Biochemist: Which surface does this minibinder cover? The target is a ComF family protein from an Actinomycetes bacterium.

Target: MSTMLSMRVWSRLLRQVVDLVVPQACLSCDTPGVLVCADCDSAIRATPGRARVIPAFVGAPLHVQSGVMGSPELLRVITAFKDGGRSEASSYLGTLLGGTVSAPAHHLVVPVPQSPGAYRRRGWFPLRDIARAANLDITESLTLRARHVDQASLSADERWSNVAGSMWVPPRRSTIIAGKSVIVFDDVITTGATMVEAARALYAAGARYVSGVTVAAMARRWPTYIANSQPPHDDTGRRQD

Starting binder: MKTEFQRKFDKWFPTLLKTYKEGKKKGLSDKEIKKALMKEIKKLDPEMPSPAAAYMAGYAFNYLEEKYFKK

Computed backbone of the complex, before any changes:
Amino acid sequence: MSTMLSMRVWSRLLRQVVDLVVPQACLSCDTPGVLVCADCDSAIRATPGRARVIPAFVGAPLHVQSGVMGSPELLRVITAFKDGGRSEASSYLGTLLGGTVSAPAHHLVVPVPQSPGAYRRRGWFPLRDIARAANLDITESLTLRARHVDQASLSADERWSNVAGSMWVPPRRSTIIAGKSVIVFDDVITTGATMVEAARALYAAGARYVSGVTVAAMARRWPTYIANSQPPHDDTGRRQD
Amino acid sequence: MKTEFQRKFDKWFPTLLKTYKEGKKKGLSDKEIKKALMKEIKKLDPEMPSPAAAYMAGYAFNYLEEKYFKK
């Protein structure tokens, strides 16, 4: 009897035991036995993403395409993925992106950088996992400068000023970027400030054209405090993060 | 090739530098200096959208911090 056959039997039995003791639950609604249940998946995909154009105050207008519009269901999945360490969510999130970006022969896909502090805390880079799941080759050429203001109470204007000048392309990577069409990749777009800063840094490195892609787009209006945006009888409102 | 952003930044740099230095002399916080920079940018171009003015203020502040307060 081969080790593979024994492993298959034990793997099936082990899954059953784990389900009884530590049940697998939907990343969004906690429905047992699934990663993302059919109802939450339908809610997440209900509103396809729209193109957004951010004005050309740092260069050419920045066109950003998102896979879906944001939803409470999707926000819970992204939070579990990035903050909860549920790295298996990357396969699901990759399916939301997969049709938005083809593998273009003459484009580079550059992820928004993760800070060194975030990497040490998490031990991994979430955007790399999403890209891998979407079969998307990425070029990690953007770097964050050392320290940002991390106050959660920043106003919309403060968020724009805080991100400004925070990214750069190291000189050793600028030859890869120079003359290229570049797609900036991030998980979520809100105001667009991060995407604008990424575009500025890439244009400074000689990119010919910069556009963006995200898994999700949040509402275009100024962020509102949405502690009570949950469905009726939710046991908690939107957490204040 | 200079972008519209870079042209305006270069043109307004003497005013932005003066505002930054005055804020440092007065002991203003980073946040207060950024607000003062944004106010000057809006004076120089009243039609500039607030996100763009806030962005240029932050860009100017970080540029000047790097040039004058290397860490």
């Amino acid at each position: 009897m081969s080790t593979m056959l024994s492993m298959r039997v034990w793997s099936r039995l082990l899954r059953q035991v784990v389900d009884l003791v530590v049940p697998q639950a939907c990343l969004s609604c906690d429905t047992p036995g699934v990663l993302v249940c059919a109802d939450c998946d339908s809610a997440i995909r209900a509103t396809p993403g729209r193109a957004r154009v951010i004005p050309a105050f740092v260069g050419a207008p920045l066109h950003v395409q998102s896979g879906v519009m944001g939803s409470p269901e999707l926000l819970r999945v992204i939070t579990a993925f990035k903050d909860g360490g549920r790295s298996e969510a990357s396969s699901y999130l990759g399916t939301l992106l997969g049709g938005t970006v083809s593998a273009p022969a003459h484009h580079l896909v550059v992820p928004v950088p993760q800070s060194p502090g975030a990497y040490r805390r998490r031990g991994w880079f979430p955007l790399r996992d999403i890209a891998r799941a979407a079969n998307l080759d990425i070029t990690e050429s953007l770097t964050l400068r050392a320290r940002h203001v991390d106050q959660a109470s920043l106003s919309a204007d403060e968020r724009w000023s805080n991100v400004a000048g925070s990214m750069w392309v190291p000189p050793r990577r600028s030859t890869i970027i120079a003359g290229k069409s570049v797609i900036v990749f991030d998980d979520v777009i809100t105001t667009g400030a991060t995407m604008v800063e990424a575009a500025r840094a890439l244009y400074a490195a000689g990119a010919r054209y910069v556009s963006g892609v995200t898994v999700a787009a949040m509402a275009r209006r100024w962020p509102t405090y949405i502690a009570n945006s949950q469905p009726p009888h939710d046991d908690t409102g939107r957490r204040q993060d | 090739m200079k972008t519209e952003f870079q042209r305006k930044f270069d043109k307004w740099f003497p005013t932005l530098l003066k505002t930054y230095k005055e804020g440092k002399k007065k002991g203003l916080s980073d946040k207060e200096i950024k607000k003062a920079l944004m106010k000057e940018i809006k004076k120089l171009d009243p039609e500039m959208p607030s996100p763009a003015a806030a962005y240029m203020a932050g860009y100017a502040f970080n540029y000047l911090e790097e040039k004058y307060f290397k860490k």

Structural biologist: It covers the target's loop around F57 and V58, a helical stretch around W160, and another helix bearing E197 and R200. The binder meets them mostly with its third helix. All structures and outcomes here come from computation, with nothing measured at the bench.

Biochemist: What does the binder mutation T3→F do?

Structural biologist: Computed binding stays about level. T3, in a loop at the binder's start, only grazes the target's V58 and G59. Phenylalanine rests against both and reaches Y203, but the added contact brings no evident gain, so the starting design remains the template.

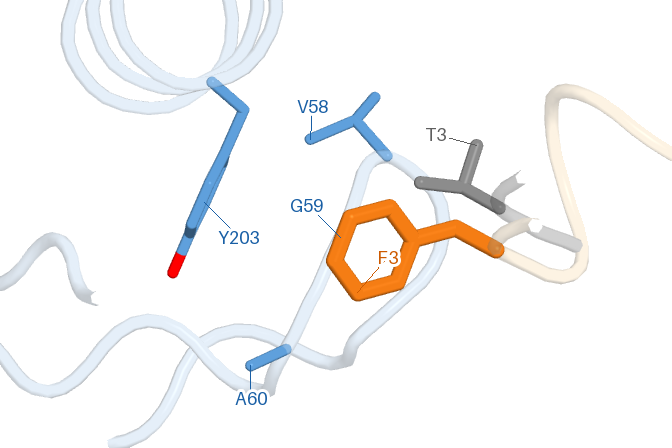
T3→F near the target's V58, G59 and Y203, with the old side chain gray, the new one orange and target residues blue. In every panel, a dashed line is a polar contact in that particular model; the text counts only contacts that most of the models share.

Biochemist: And E66→D, in the third helix?

Structural biologist: The calculation has no real preference. E66 forms a salt bridge with the target's R145, and the shorter aspartate pairs with both R145 and R147. Either acid seems to suit this basic patch, and E66 stays.

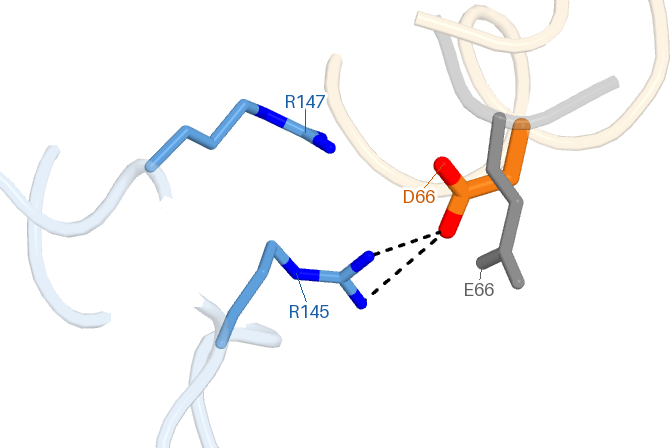
E66→D beside the target's R145 and R147.

Biochemist: How about Y55→R, in the same helix?

Structural biologist: That variant is far less likely to bind, by the model. Y55 nestles among the target's F57, V58, W160, A164, V196, E197 and R200, and hydrogen-bonds to E197. With arginine, the binder cannot be placed reliably. A flexible, charged chain is probably a poor substitute for a ring in this largely hydrophobic pocket.

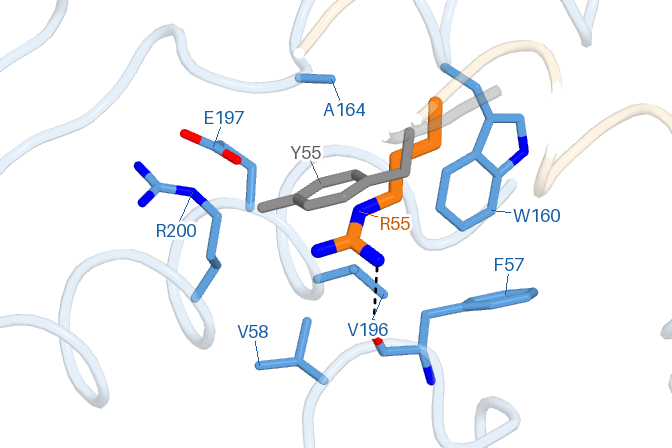
Y55→R amid target residues including F57, W160, E197 and R200.

Biochemist: What happens with G58→N?

Structural biologist: It comes out behind in the prediction. The binder's G58, in the third helix, lightly brushes the target's S161 and A164. Asparagine presses against S161 and hydrogen-bonds to Y225, but the binder shifts. Despite new contacts elsewhere, its K31 loses a salt bridge to E158, P51 leaves W160 and A54 leaves D157. Glycine may be what lets the helix sit close.

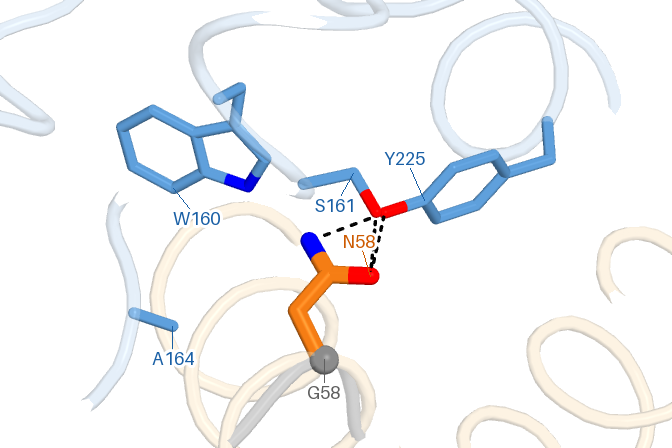
G58→N near the target's S161, A164 and Y225, with the old binder laid onto the new pose.

Biochemist: Back at the binder's start, what about T3→S?

Structural biologist: The prediction is essentially unchanged. Serine skims the target's V58 and G59 just as threonine does, so the missing methyl group appears unimportant. The template keeps T3.

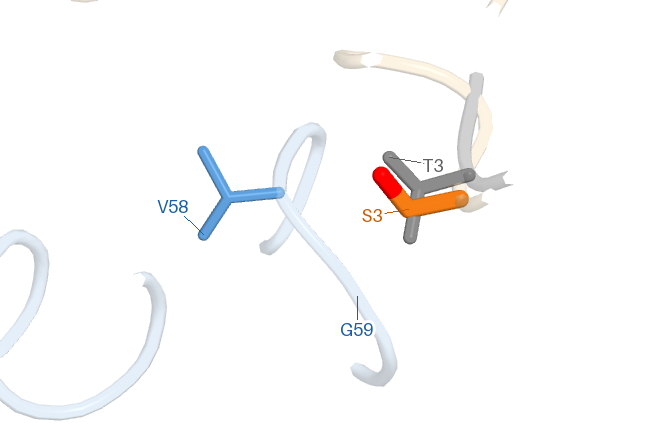
T3→S next to the target's V58 and G59.

Biochemist: What does A52→M do in the third helix?

Structural biologist: Computed binding goes up, and this variant becomes the template. Alanine already touches the target's F57, and methionine keeps that partner. Its longer, flexible, nonpolar chain plausibly covers the ring more fully.

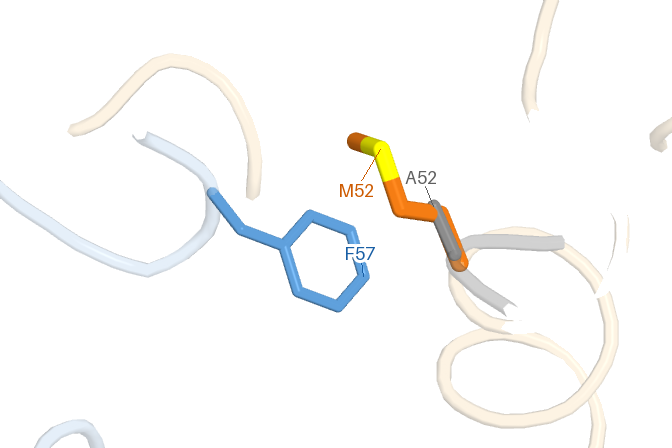
A52→M beside the target's F57.

Biochemist: With M52 in place, how does Y55→E fare?

Structural biologist: It is strongly disfavored by the calculation. Tyrosine fills the space by the target's W160, V163 and V196 and bonds to E197, whereas glutamate leaves the model without a trustworthy arrangement. It would presumably bury a negative charge near E197 while giving up the ring.

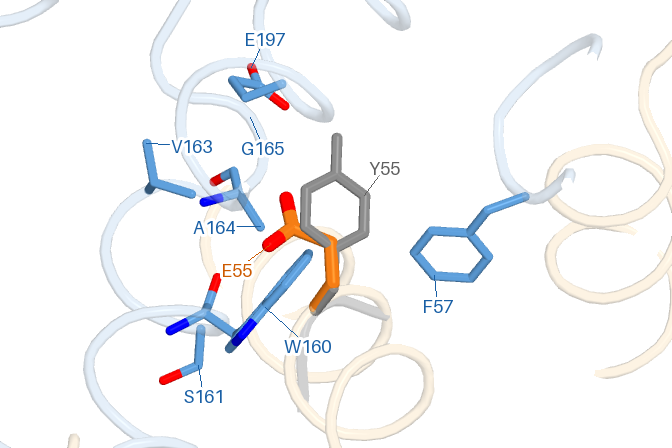
Y55→E near the target's W160, V163 and E197, with the variant laid onto the earlier design's pose.

Biochemist: And Y55→W?

Structural biologist: That falls far behind in the prediction. Tryptophan touches most of the same target residues, including F57, W160 and V196, but lacks the hydrogen bond to E197. Taken with arginine and glutamate, this suggests the pocket needs tyrosine's particular shape and hydroxyl, beyond simply an aromatic ring.

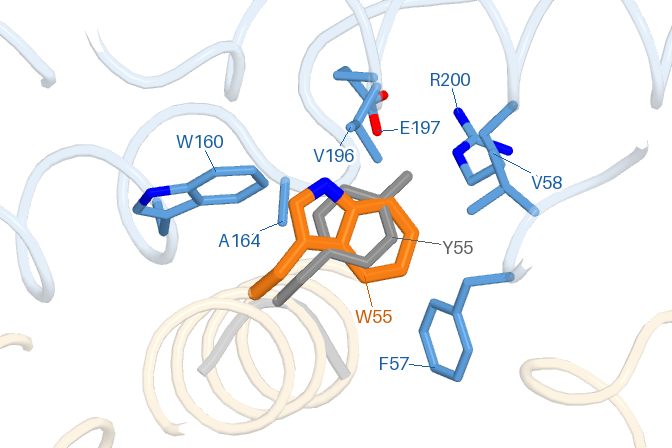
Y55→W among the target's F57, W160, V196 and E197.

Biochemist: What about the neighboring mutation, A54→P?

Structural biologist: The variant is more likely to bind, by the model, and becomes the template, carrying M52 and P54. Alanine contacts the target's D157, and proline adds W160. Farther off, the binder's T3 gains contact with Y203, E4 with F57, and F5 with R200. Proline often disrupts helices, but near the start of one it can be tolerated, and here it may help seat the binder.

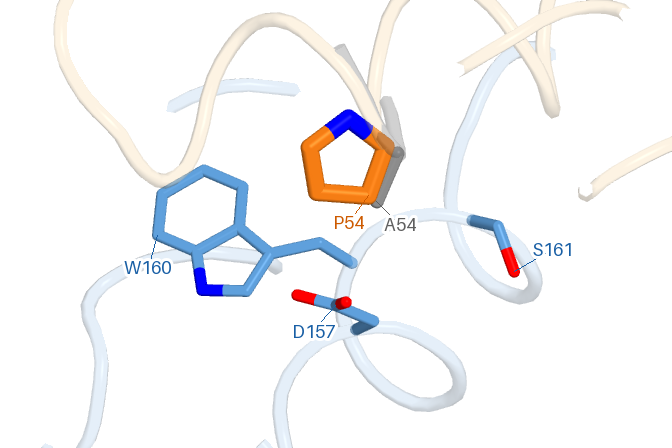
A54→P by the target's D157, W160 and S161.

Biochemist: In the first helix, how does E4→I do?

Structural biologist: Computed binding goes down. E4 lies against the target's F57, while isoleucine hardly reaches it. The binder's F5, K8 and M48 also lose F57, although P51 gains it. The branched side chain may unsettle the group around that ring, despite being more hydrophobic.

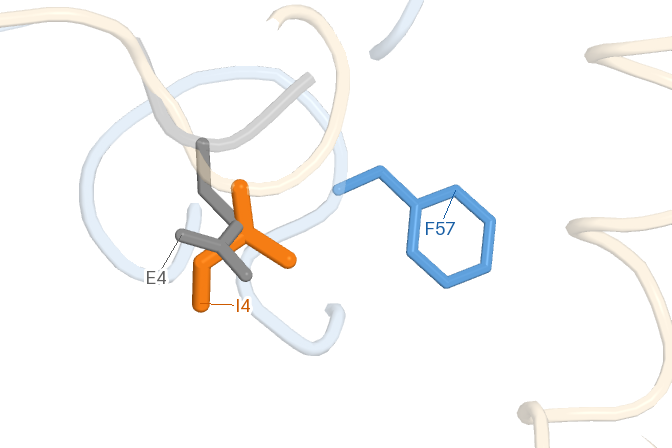
E4→I beside the target's F57.

Biochemist: What comes of Y59→Q, in the third helix?

Structural biologist: The calculation disfavors it heavily. The binder's Y59 lies across the target's A164, G165 and R200, and with glutamine no dependable complex emerges. A flat ring probably covers these small residues and the arginine chain in a way a flexible amide cannot.

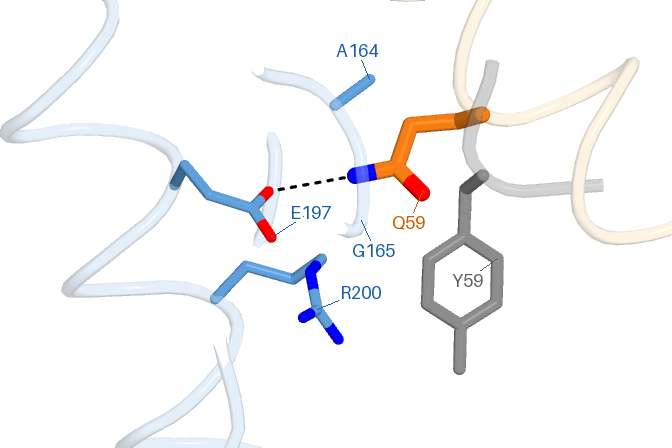
Y59→Q near the target's A164, G165 and R200.

Biochemist: And M52→W?

Structural biologist: It comes out about even with the template, which keeps methionine. M52 touches the target's A56 and F57, while tryptophan reaches I54, F57, W160 and V196. Meanwhile the binder's K8 and P49 lose F57, and T3 loses Y203, so gains and losses may cancel.

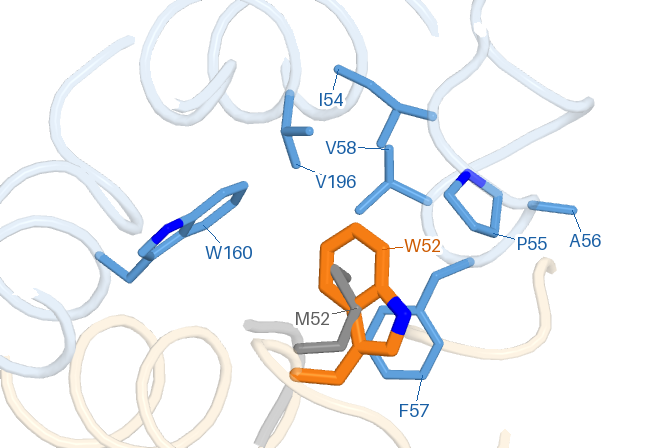
M52→W among the target's I54, F57, W160 and V196.

Biochemist: What does F5→E do in the first helix?

Structural biologist: Computed binding drops sharply. F5 sits against the target's F57, V58 and R200, and its backbone hydrogen-bonds to that of F57. Glutamate loses this bond and only brushes A56 and F57. The binder's T3 and F9 pick up contacts with F57, but E4 and K8 lose theirs. The phenyl ring seems to hold this end in position.

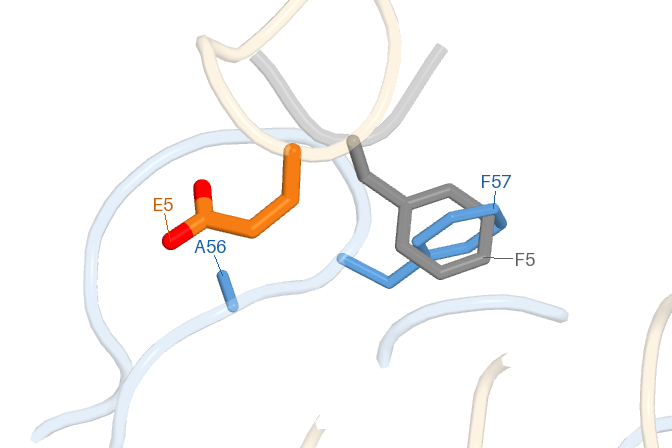
F5→E near the target's A56 and F57, with the old binder laid onto the new pose.

Biochemist: How about Y59→F?

Structural biologist: The model finds it about as likely to bind, and the template keeps Y59. Phenylalanine covers the same target residues, A164, G165 and R200, though the binder's T3 loses Y203 and F5 loses R200. Set beside glutamine, this implies the ring matters here and the hydroxyl is dispensable.

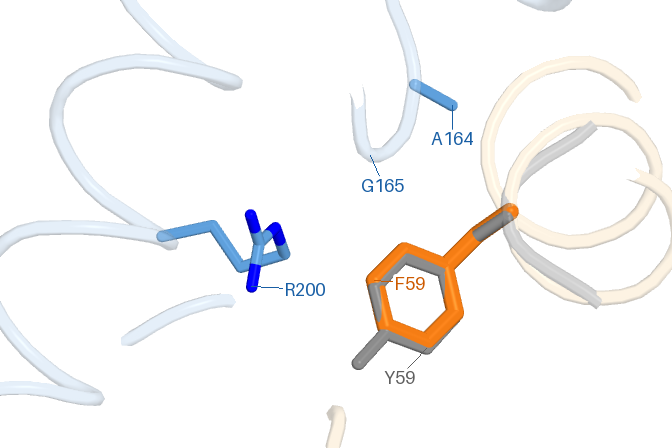
Y59→F against the target's A164, G165 and R200.

Biochemist: And F5→M?

Structural biologist: It is far less likely to bind, by the model. Methionine still contacts the target's F57, but gives up V58, R200 and the backbone hydrogen bond. Its neighbors rearrange much as they do with glutamate. Since both charged and nonpolar replacements fare badly, the ring's shape probably matters as well as its hydrophobicity.

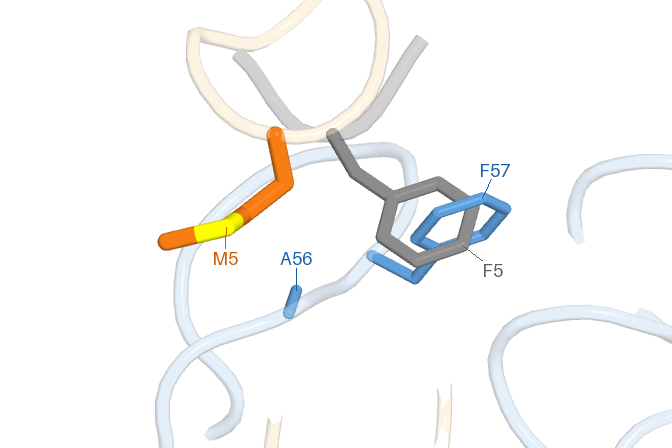
F5→M near the target's A56 and F57, with the old binder laid onto the new pose.

Biochemist: Which design is best overall?

Structural biologist: The one carrying A52→M and A54→P. It comes out far ahead of the start in the prediction, with a confidently modelled interface.

Final binder: MKTEFQRKFDKWFPTLLKTYKEGKKKGLSDKEIKKALMKEIKKLDPEMPSPMAPYMAGYAFNYLEEKYFKK

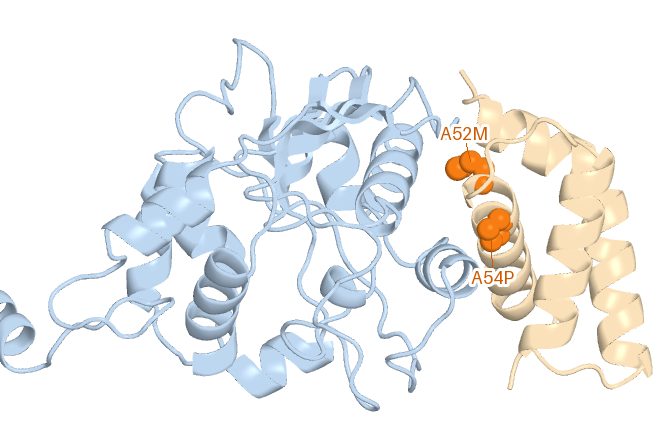
The final complex, with the target pale blue, the binder pale orange, and the side chains changed by A52→M and A54→P as orange spheres.

Biochemist: So what does this target want from a binder?

Structural biologist: The predictions favor an interface carried by aromatic rings at binder positions 5, 55 and 59. Position 55 wants tyrosine, filling the pocket by the target's W160 and bonding to E197. Position 5 wants phenylalanine against the F57 loop, and position 59 takes tyrosine or phenylalanine over A164, G165 and R200. Around them, the model prefers a sizeable nonpolar residue at 52 and proline at 54, while positions 3 and 66 tolerate the changes tried.

The calculations argue against charge or a larger ring at 55, removing the ring at 5 or 59, isoleucine in place of E4, and crowding position 58, where glycine beats asparagine. Extra contacts alone are no assurance of better predicted binding, particularly when they displace existing ones around the target's F57 and W160.